The surface this nanobody covers is a patch of short helices and connecting loops on acyl carrier protein from Bacteroidota. All structures here are generated by a model, and every effect on binding is a prediction drawn from them, not a measurement.

Target sequence: MERKEVFEKLNEIFRDVLDNEEIELNDNTCADDIEEWTSLTHIQLIVEIEKTLKLRFTSEEILEWNNVGEMVDSILAK

Starting nanobody: QVQLVESGGGLVQAGGSLRLSCAASGSTSSIETVGWYRQAPGKERELVAAIDPSDGSTYYADSVKGRFTISRDNAKNTVYLQMNSLKPEDTAVYYCAAFLGRPYKAYWGQGTQVTVSS

Structure prediction before any mutation:
Amino acid sequence: MERKEVFEKLNEIFRDVLDNEEIELNDNTCADDIEEWTSLTHIQLIVEIEKTLKLRFTSEEILEWNNVGEMVDSILAK
Amino acid sequence: QVQLVESGGGLVQAGGSLRLSCAASGSTSSIETVGWYRQAPGKERELVAAIDPSDGSTYYADSVKGRFTISRDNAKNTVYLQMNSLKPEDTAVYYCAAFLGRPYKAYWGQGTQVTVSS
């Protein structure tokens, strides 16, 4: 998967799960940038990403991300 | 530091009910979300339900919607999972998890076995 394609899929997932069609992710996007991105919705986002991309994150991966760029790096390393 | 203790697991026949409890102690003021996860033998861990204690918002996995209810007693720092209409495929070790702010930090309980016989 190309990095651009991952961002496109994540944009779709975030917009749907967070119910905010204006979301446009970049490498530096973090939870503080998006009001709807809370601890609960983080869990929902992870579930939907794992389902859609058919992958599994470890607990350590999920807790180490500081921004979307690091999340995308984890996805591409799969 | 947060400690989580699950209870309420056991053996039950299909169609039966169980109520799981997750009691939190320690520095509980930082908890932002509590979730229940389960792991069946040979399968990967999966989210079952979660609750945001600040506004009462909940999430349920499709496989349990309409059968399971997550709730919280903030005065007791305890989260419950009411499991009704249990099926053999619900057999698993159930874990509660407490999720804290940034970076997202989680504390896990020891797990409680739920076995549903046919």
């Amino acid at each position: 998967m190309e990095r651009k394609e991952v961002f496109e899929k994540l944009n779709e997932i975030f917009r749907d799960v967070l119910d905010n069609e204006e979301i446009e992710l970049n490498d530096n996007t973090c939870a503080d940038d998006i009001e709807e991105w809370t601890s609960l919705t983080h869990i929902q986002l992870i579930v939907e990403i794992e389902k859609t991309l058919k992958l599994r994150f470890t607990s350590e991966e999920i807790l180490e991300w500081n921004n979307v760029g690091e999340m995308v790096d984890s996805i591409l390393a799969k | 530091q947060v400690q989580l203790v699950e209870s309420g697991g056991g053996l039950v026949q299909a169609g039966g009910s169980l109520r799981l409890s997750c009691a939190a102690s320690g520095s509980t003021s930082s908890i932002e979300t509590v979730g229940w996860y389960r792991q069946a033998p040979g399968k990967e861990r999966e989210l079952v339900a979660a609750i945001d204690p600040s506004d009462g918002s909940t999430y349920y996995a499709d496989s349990v919607k309409g059968r399971f209810t997550i709730s919280r007693d903030n005065a007791k720092n305890t989260v419950y999972l009411q499991m009704n209409s249990l099926k053999p495929e619900d057999t698993a070790v159930y874990y509660c998890a407490a999720f804290l702010g940034r970076p997202y930090k989680a504390y896990w309980g020891q797990g409680t076995q739920v076995t549903v016989s046919s």

Residues are numbered sequentially along each chain, not by an antibody scheme. Each step makes one or more substitutions in the parent, the best design so far, and the parent stays unless the variant improves on it.

The first step is Y104F in CDR3. The starting design has no reliable pose, so no contacts can be assigned to its Tyr104. The substitution is computed to be favorable and is carried forward. Phe104 rests against target Ala31, Trp37, Thr38, Ser39 and His42, a site that may suit the ring better when there is no hydroxyl to bury.

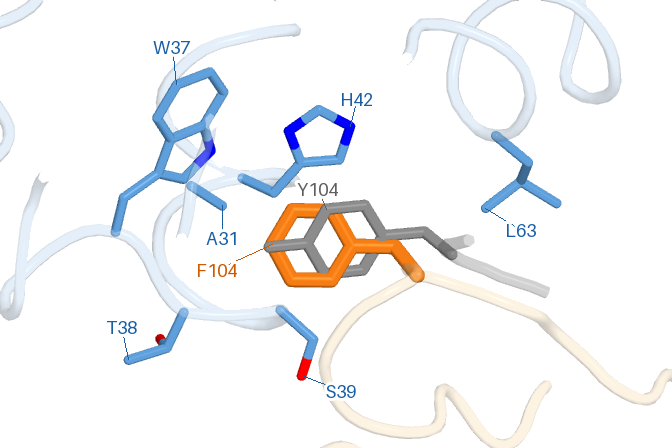
Y104F, with the old side chain in gray, the new in orange, and target Ala31, Trp37, Thr38, Ser39, His42 and Leu63 in blue. Throughout, dashed lines are the polar contacts of just the one model drawn; some don't hold up in repeat predictions, and the text doesn't count them.

E32D shortens the CDR1 glutamate that hydrogen-bonds to target Ser39 and lies against it. This is computed to be unfavorable, and the variant cannot be placed with confidence. Aspartate keeps the charge but probably lacks the reach.

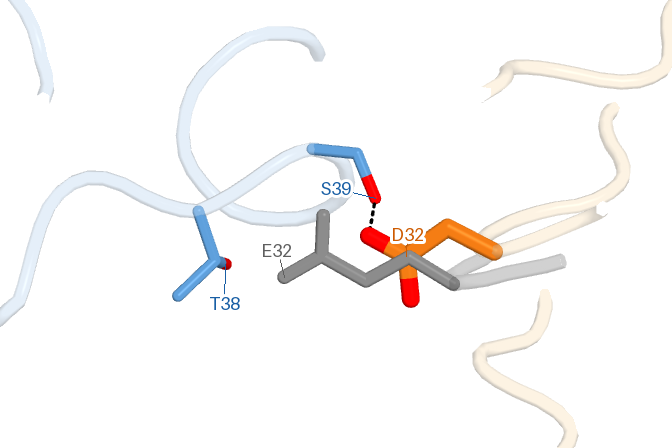
E32D beside target Thr38 and Ser39.

L100N replaces a CDR3 leucine that only grazes target Ser39. The change is computed to be strongly unfavorable, with no dependable pose. So faint a contact does not explain the loss; the leucine may help shape the loop.

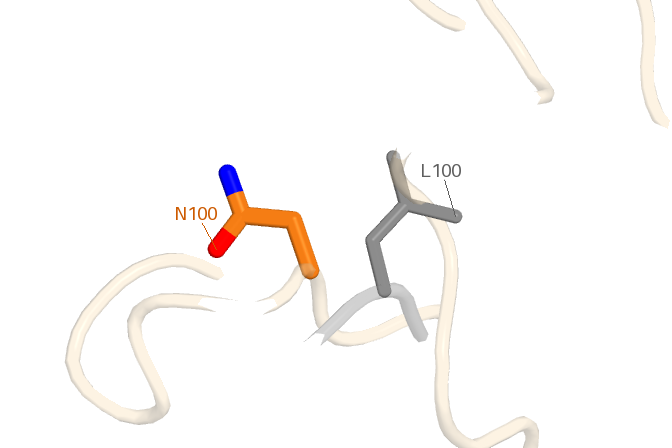
L100N, with no target residue near enough to draw.

Next door in CDR3, F99L exchanges the ring that sits on target Ile43 and Leu63 for a branched side chain. The result is computed to be highly unfavorable, and the pose becomes uncertain. Leucine is still hydrophobic, which suggests that this patch needs the size or flat face of the ring.

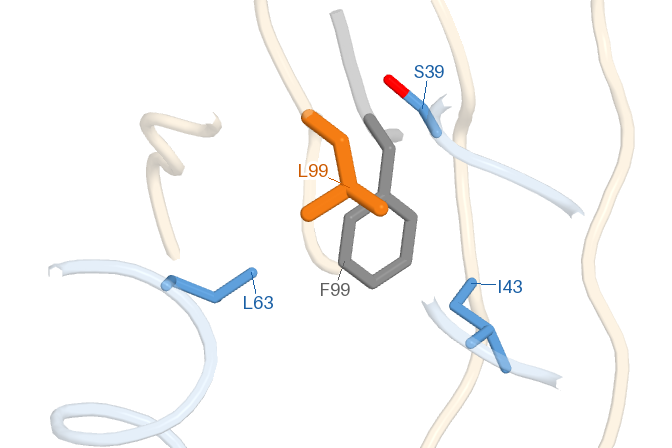
F99L with target Ser39, Ile43 and Leu63.

T33I/F99L pairs that same substitution over target Ile43 and Leu63 with one in CDR1. There the binder's Thr33 touches target Ser39 and Leu40, hydrogen-bonding to the serine and to the leucine's backbone. The pair is computed to be strongly unfavorable and gives no reliable pose. Isoleucine has no hydroxyl for those bonds, but F99L is damaging on its own, so the share of T33I is unknown.

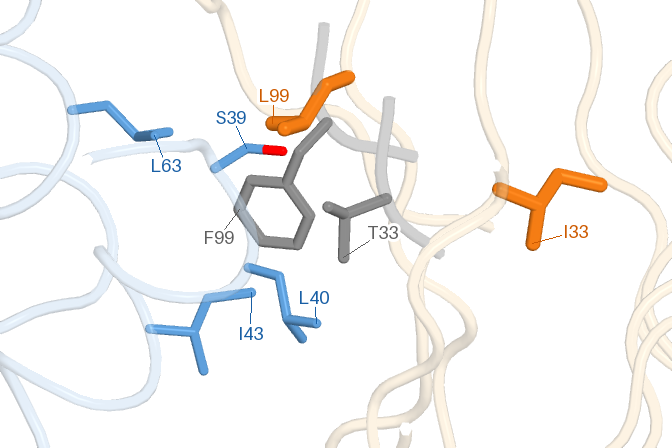
T33I/F99L laid onto the parent's pose, with target Ser39, Leu40, Ile43 and Leu63.

E32D/F104M alters both the glutamate bonded to target Ser39 and the ring lodged by target Trp37 and His42. Together they are computed to be very unfavorable, leaving the placement unresolved. The setback is larger than with E32D alone, hinting that flexible methionine is a poor stand-in for a rigid ring.

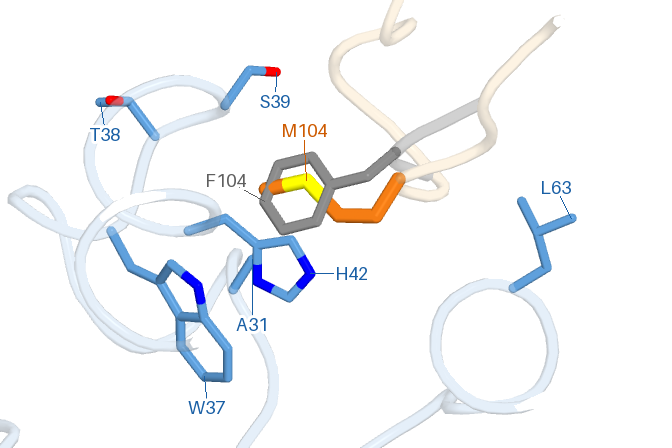
F104M among target Ala31, Trp37, Thr38, Ser39, His42 and Leu63.

E32T puts a short, neutral side chain in place of the glutamate that bonds to target Ser39. It is computed to be strongly unfavorable, and no trustworthy pose emerges. Threonine can hydrogen-bond, but presumably cannot match the longer reach of the carboxylate.

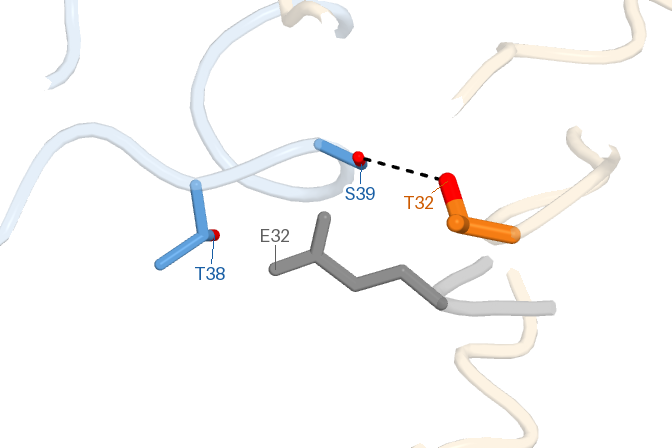
E32T next to target Thr38 and Ser39.

L100Q returns to the CDR3 leucine that brushes target Ser39. This substitution is computed to be unfavorable. Gln100 keeps the light touch, but binder Tyr59 comes off target Val47 and binder Phe99 off target Leu63. A polar residue here may shift the loop and unsettle packing elsewhere, which would also fit the asparagine result.

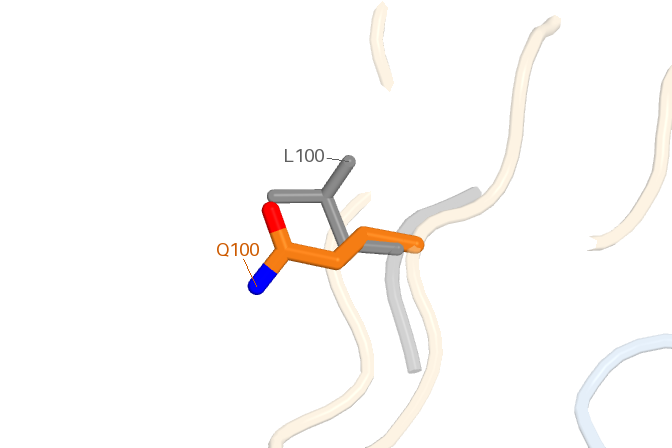
L100Q, with no target residue within drawing range.

With E32Y, an aromatic ring replaces the binder's glutamate at target Ser39. The step is computed to be highly unfavorable and yields no settled pose. Tyrosine is probably too bulky and rigid to put its hydroxyl where the carboxylate sits.

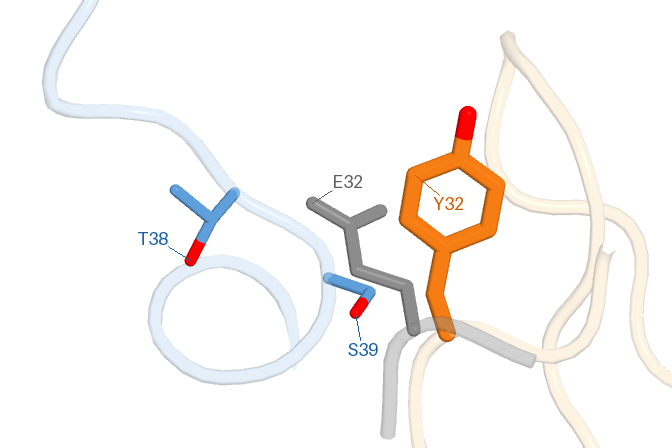
E32Y alongside target Thr38 and Ser39.

E32R reverses the charge of that same partner of target Ser39. The reversal is computed to be strongly unfavorable, again without a credible pose. Arginine is long, but it donates hydrogen bonds where glutamate accepts them, so length alone seems insufficient.

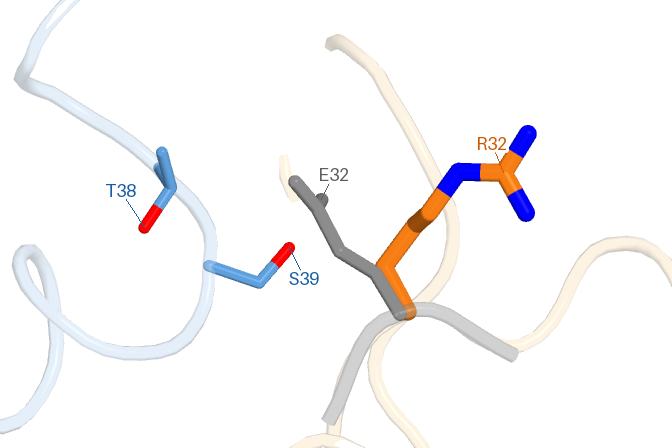
E32R near target Thr38 and Ser39.

T33S/R102Q trims the threonine that holds target Ser39 and Leu40 and neutralizes a CDR3 arginine. In the parent, Arg102 hydrogen-bonds to the backbone of target Ala31, Ile34 and Trp37, lies against target Ala31 and Asp32, and forms a salt bridge with that aspartate. The combination is computed to be very unfavorable, and its pose is uncertain. Loss of the arginine's network is a plausible cause, though neither substitution is tested alone.

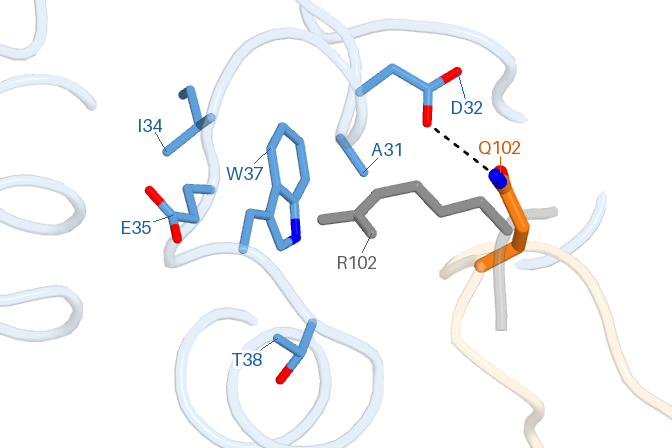
R102Q with target Ala31, Asp32, Ile34, Glu35, Trp37 and Thr38.

In CDR2, S57R lengthens a serine that scarcely reaches target Leu40. Computed to be strongly favorable, this variant becomes the parent. Arg57 now packs against that leucine, likely through the hydrocarbon part of its side chain. Its positive charge may also suit this acidic target, although no salt bridge appears.

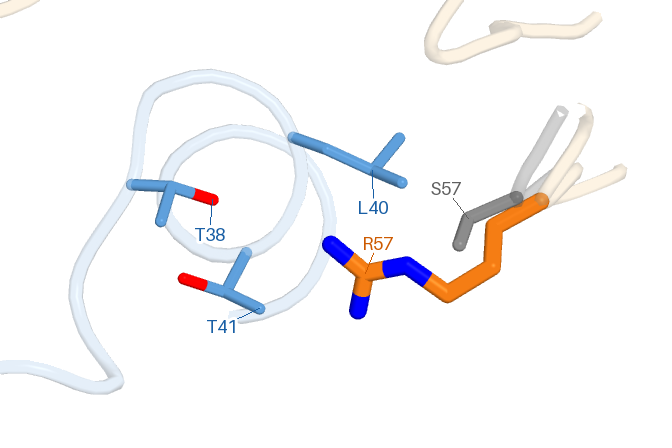
S57R by target Thr38, Leu40 and Thr41.

E32T is then made in the new parent, whose Glu32 hydrogen-bonds to both the backbone and the side chain of target Ser39. Here it is computed to be unfavorable. Thr32 keeps the side-chain bond but not the backbone one, while the binder's framework Glu44 gains a contact with target Arg56. The pose survives this time, and the missing bond supports the idea that glutamate's reach matters.

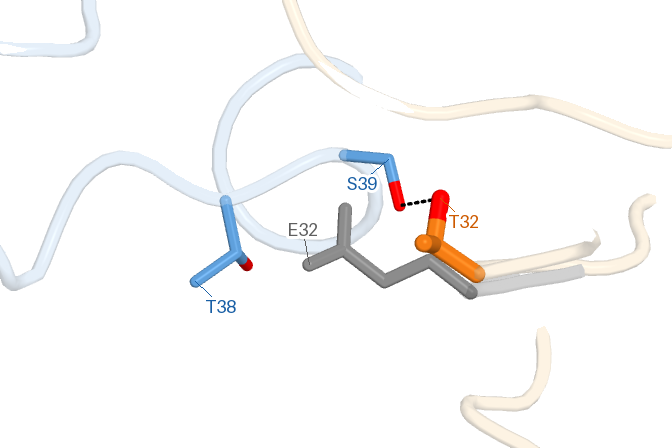
E32T with target Thr38 and Ser39.

Y59H shrinks the CDR2 ring that lies across target Gln44 and Val47. The smaller ring is computed to be unfavorable. His59 still meets the glutamine but loses the valine, so the cost probably lies in reduced hydrophobic contact.

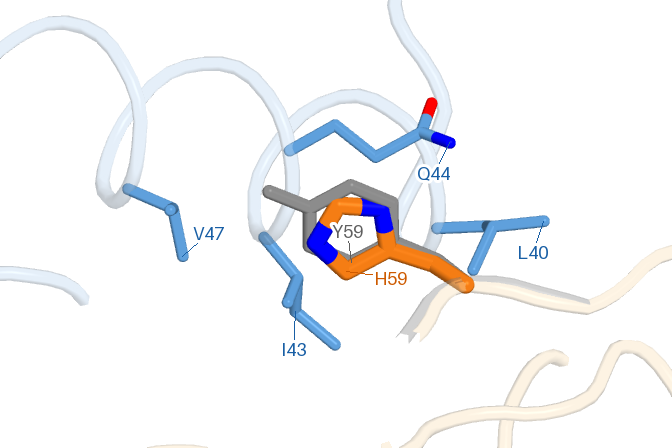
Y59H facing target Leu40, Ile43, Gln44 and Val47.

P53I/K105D changes a CDR2 proline and a CDR3 lysine, neither in consistent contact with the target. The pair is computed to be favorable, and both substitutions pass into the parent. The new residues make no lasting contact either, so contacts do not explain the gain. Loop shape or charge balance within the nanobody could be involved, and neither substitution can be credited separately.

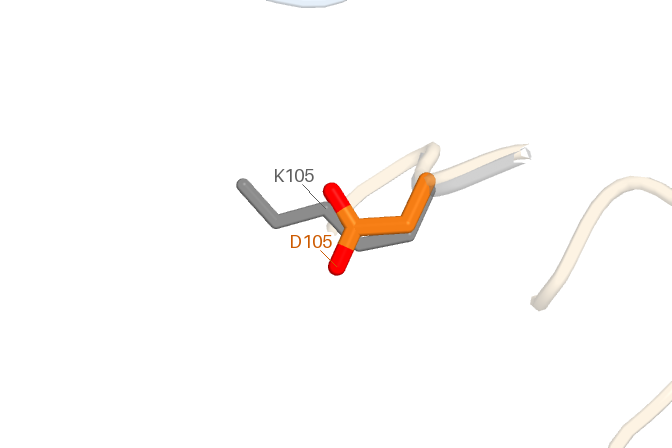
K105D, with no target residue close enough to show.

R57H/F104V replaces the arginine on target Leu40 and the phenylalanine against target Ala31, Trp37, Thr38, Ser39 and His42. This step is computed to be strongly unfavorable. His57 only skims Leu40, and Val104 meets target Leu63 instead of the ring's former partners. Binder Glu32 also loses its bond to the target Ser39 backbone, and binder Arg102 loses its bond to target Ala31 and its packing against target Asp32. The smaller side chains seem to loosen the surrounding interface, though their separate effects are unknown.

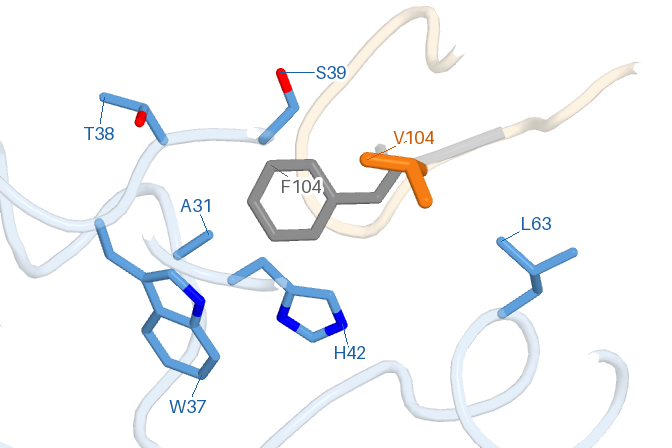
F104V amid target Ala31, Trp37, Thr38, Ser39, His42 and Leu63.

Y59W enlarges the ring over target Gln44 and Val47. Tryptophan is computed to be favorable and is kept. It touches the same residues, while a salt bridge between binder Asp62 and target Lys51 disappears. A broader ring may cover the helix well enough to outweigh that loss, in line with the opposite result for histidine.

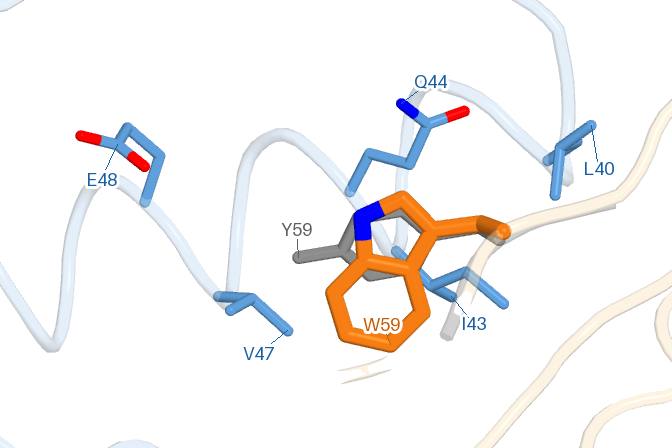
Y59W with target Leu40, Ile43, Gln44, Val47 and Glu48.

R102N swaps in a short amide for the arginine that pairs with target Asp32 and, in this parent, bonds to the backbone of target Ala31, Ile34, Glu35 and Trp37. The swap is computed to be highly unfavorable, and no reliable pose remains. Asparagine probably has neither the length nor the charge to sustain that network, a reading consistent with the earlier variant containing R102Q.

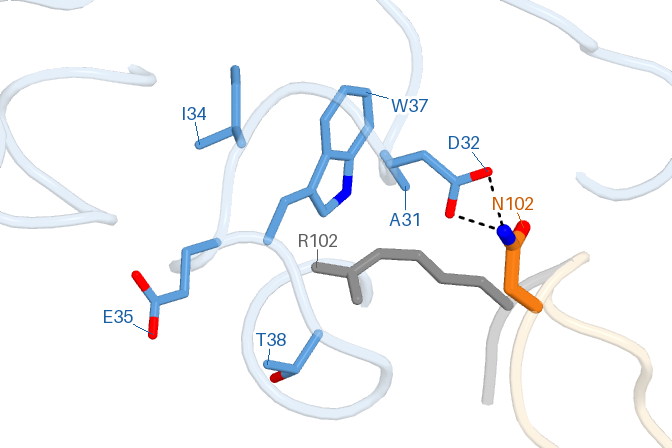
R102N beside target Ala31, Asp32, Ile34, Glu35, Trp37 and Thr38.

The best design overall carries P53I/S57R/Y59W/Y104F/K105D. Relative to the start, this set is computed to be strongly favorable, and the interface is predicted with confidence.

Final nanobody: QVQLVESGGGLVQAGGSLRLSCAASGSTSSIETVGWYRQAPGKERELVAAIDISDGRTWYADSVKGRFTISRDNAKNTVYLQMNSLKPEDTAVYYCAAFLGRPFDAYWGQGTQVTVSS

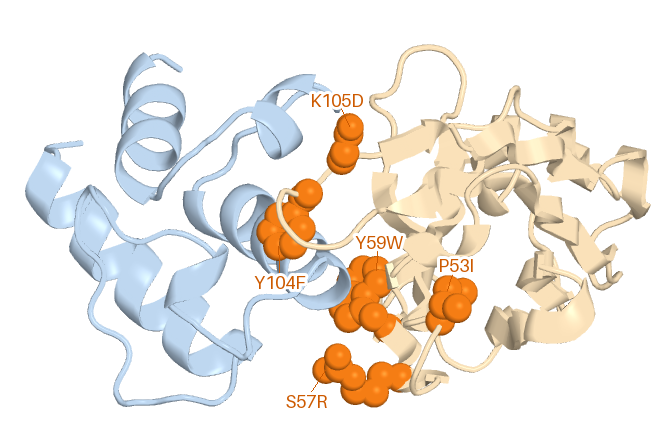
The final complex, with the target in pale blue, the binder in pale orange and the side chains that differ from the start as orange spheres.

Against this target, the predictions favor a binder that combines polar anchors with broad hydrophobic contacts. Binder position 102 calls for arginine, which pairs with target Asp32 and bonds to the backbone between target Ala31 and Trp37. At target Ser39, glutamate in binder position 32 outperforms every replacement tried. Binder Thr33 adds hydrogen bonds there, although it is never varied alone.

For packing, the predictions favor phenylalanine at binder position 104, by target Trp37 and His42, and at 99, over target Ile43 and Leu63. They also prefer a large aromatic at 59, on target Gln44 and Val47, and a long side chain such as arginine at 57, on target Leu40. Binder Ile53 and Asp105 are supported only as a pair. The changes to avoid for predicted binding are shortening the charged anchors, trading the aromatic rings for smaller or more flexible side chains, and putting a polar amide in place of binder Leu100, even though it hardly contacts the target.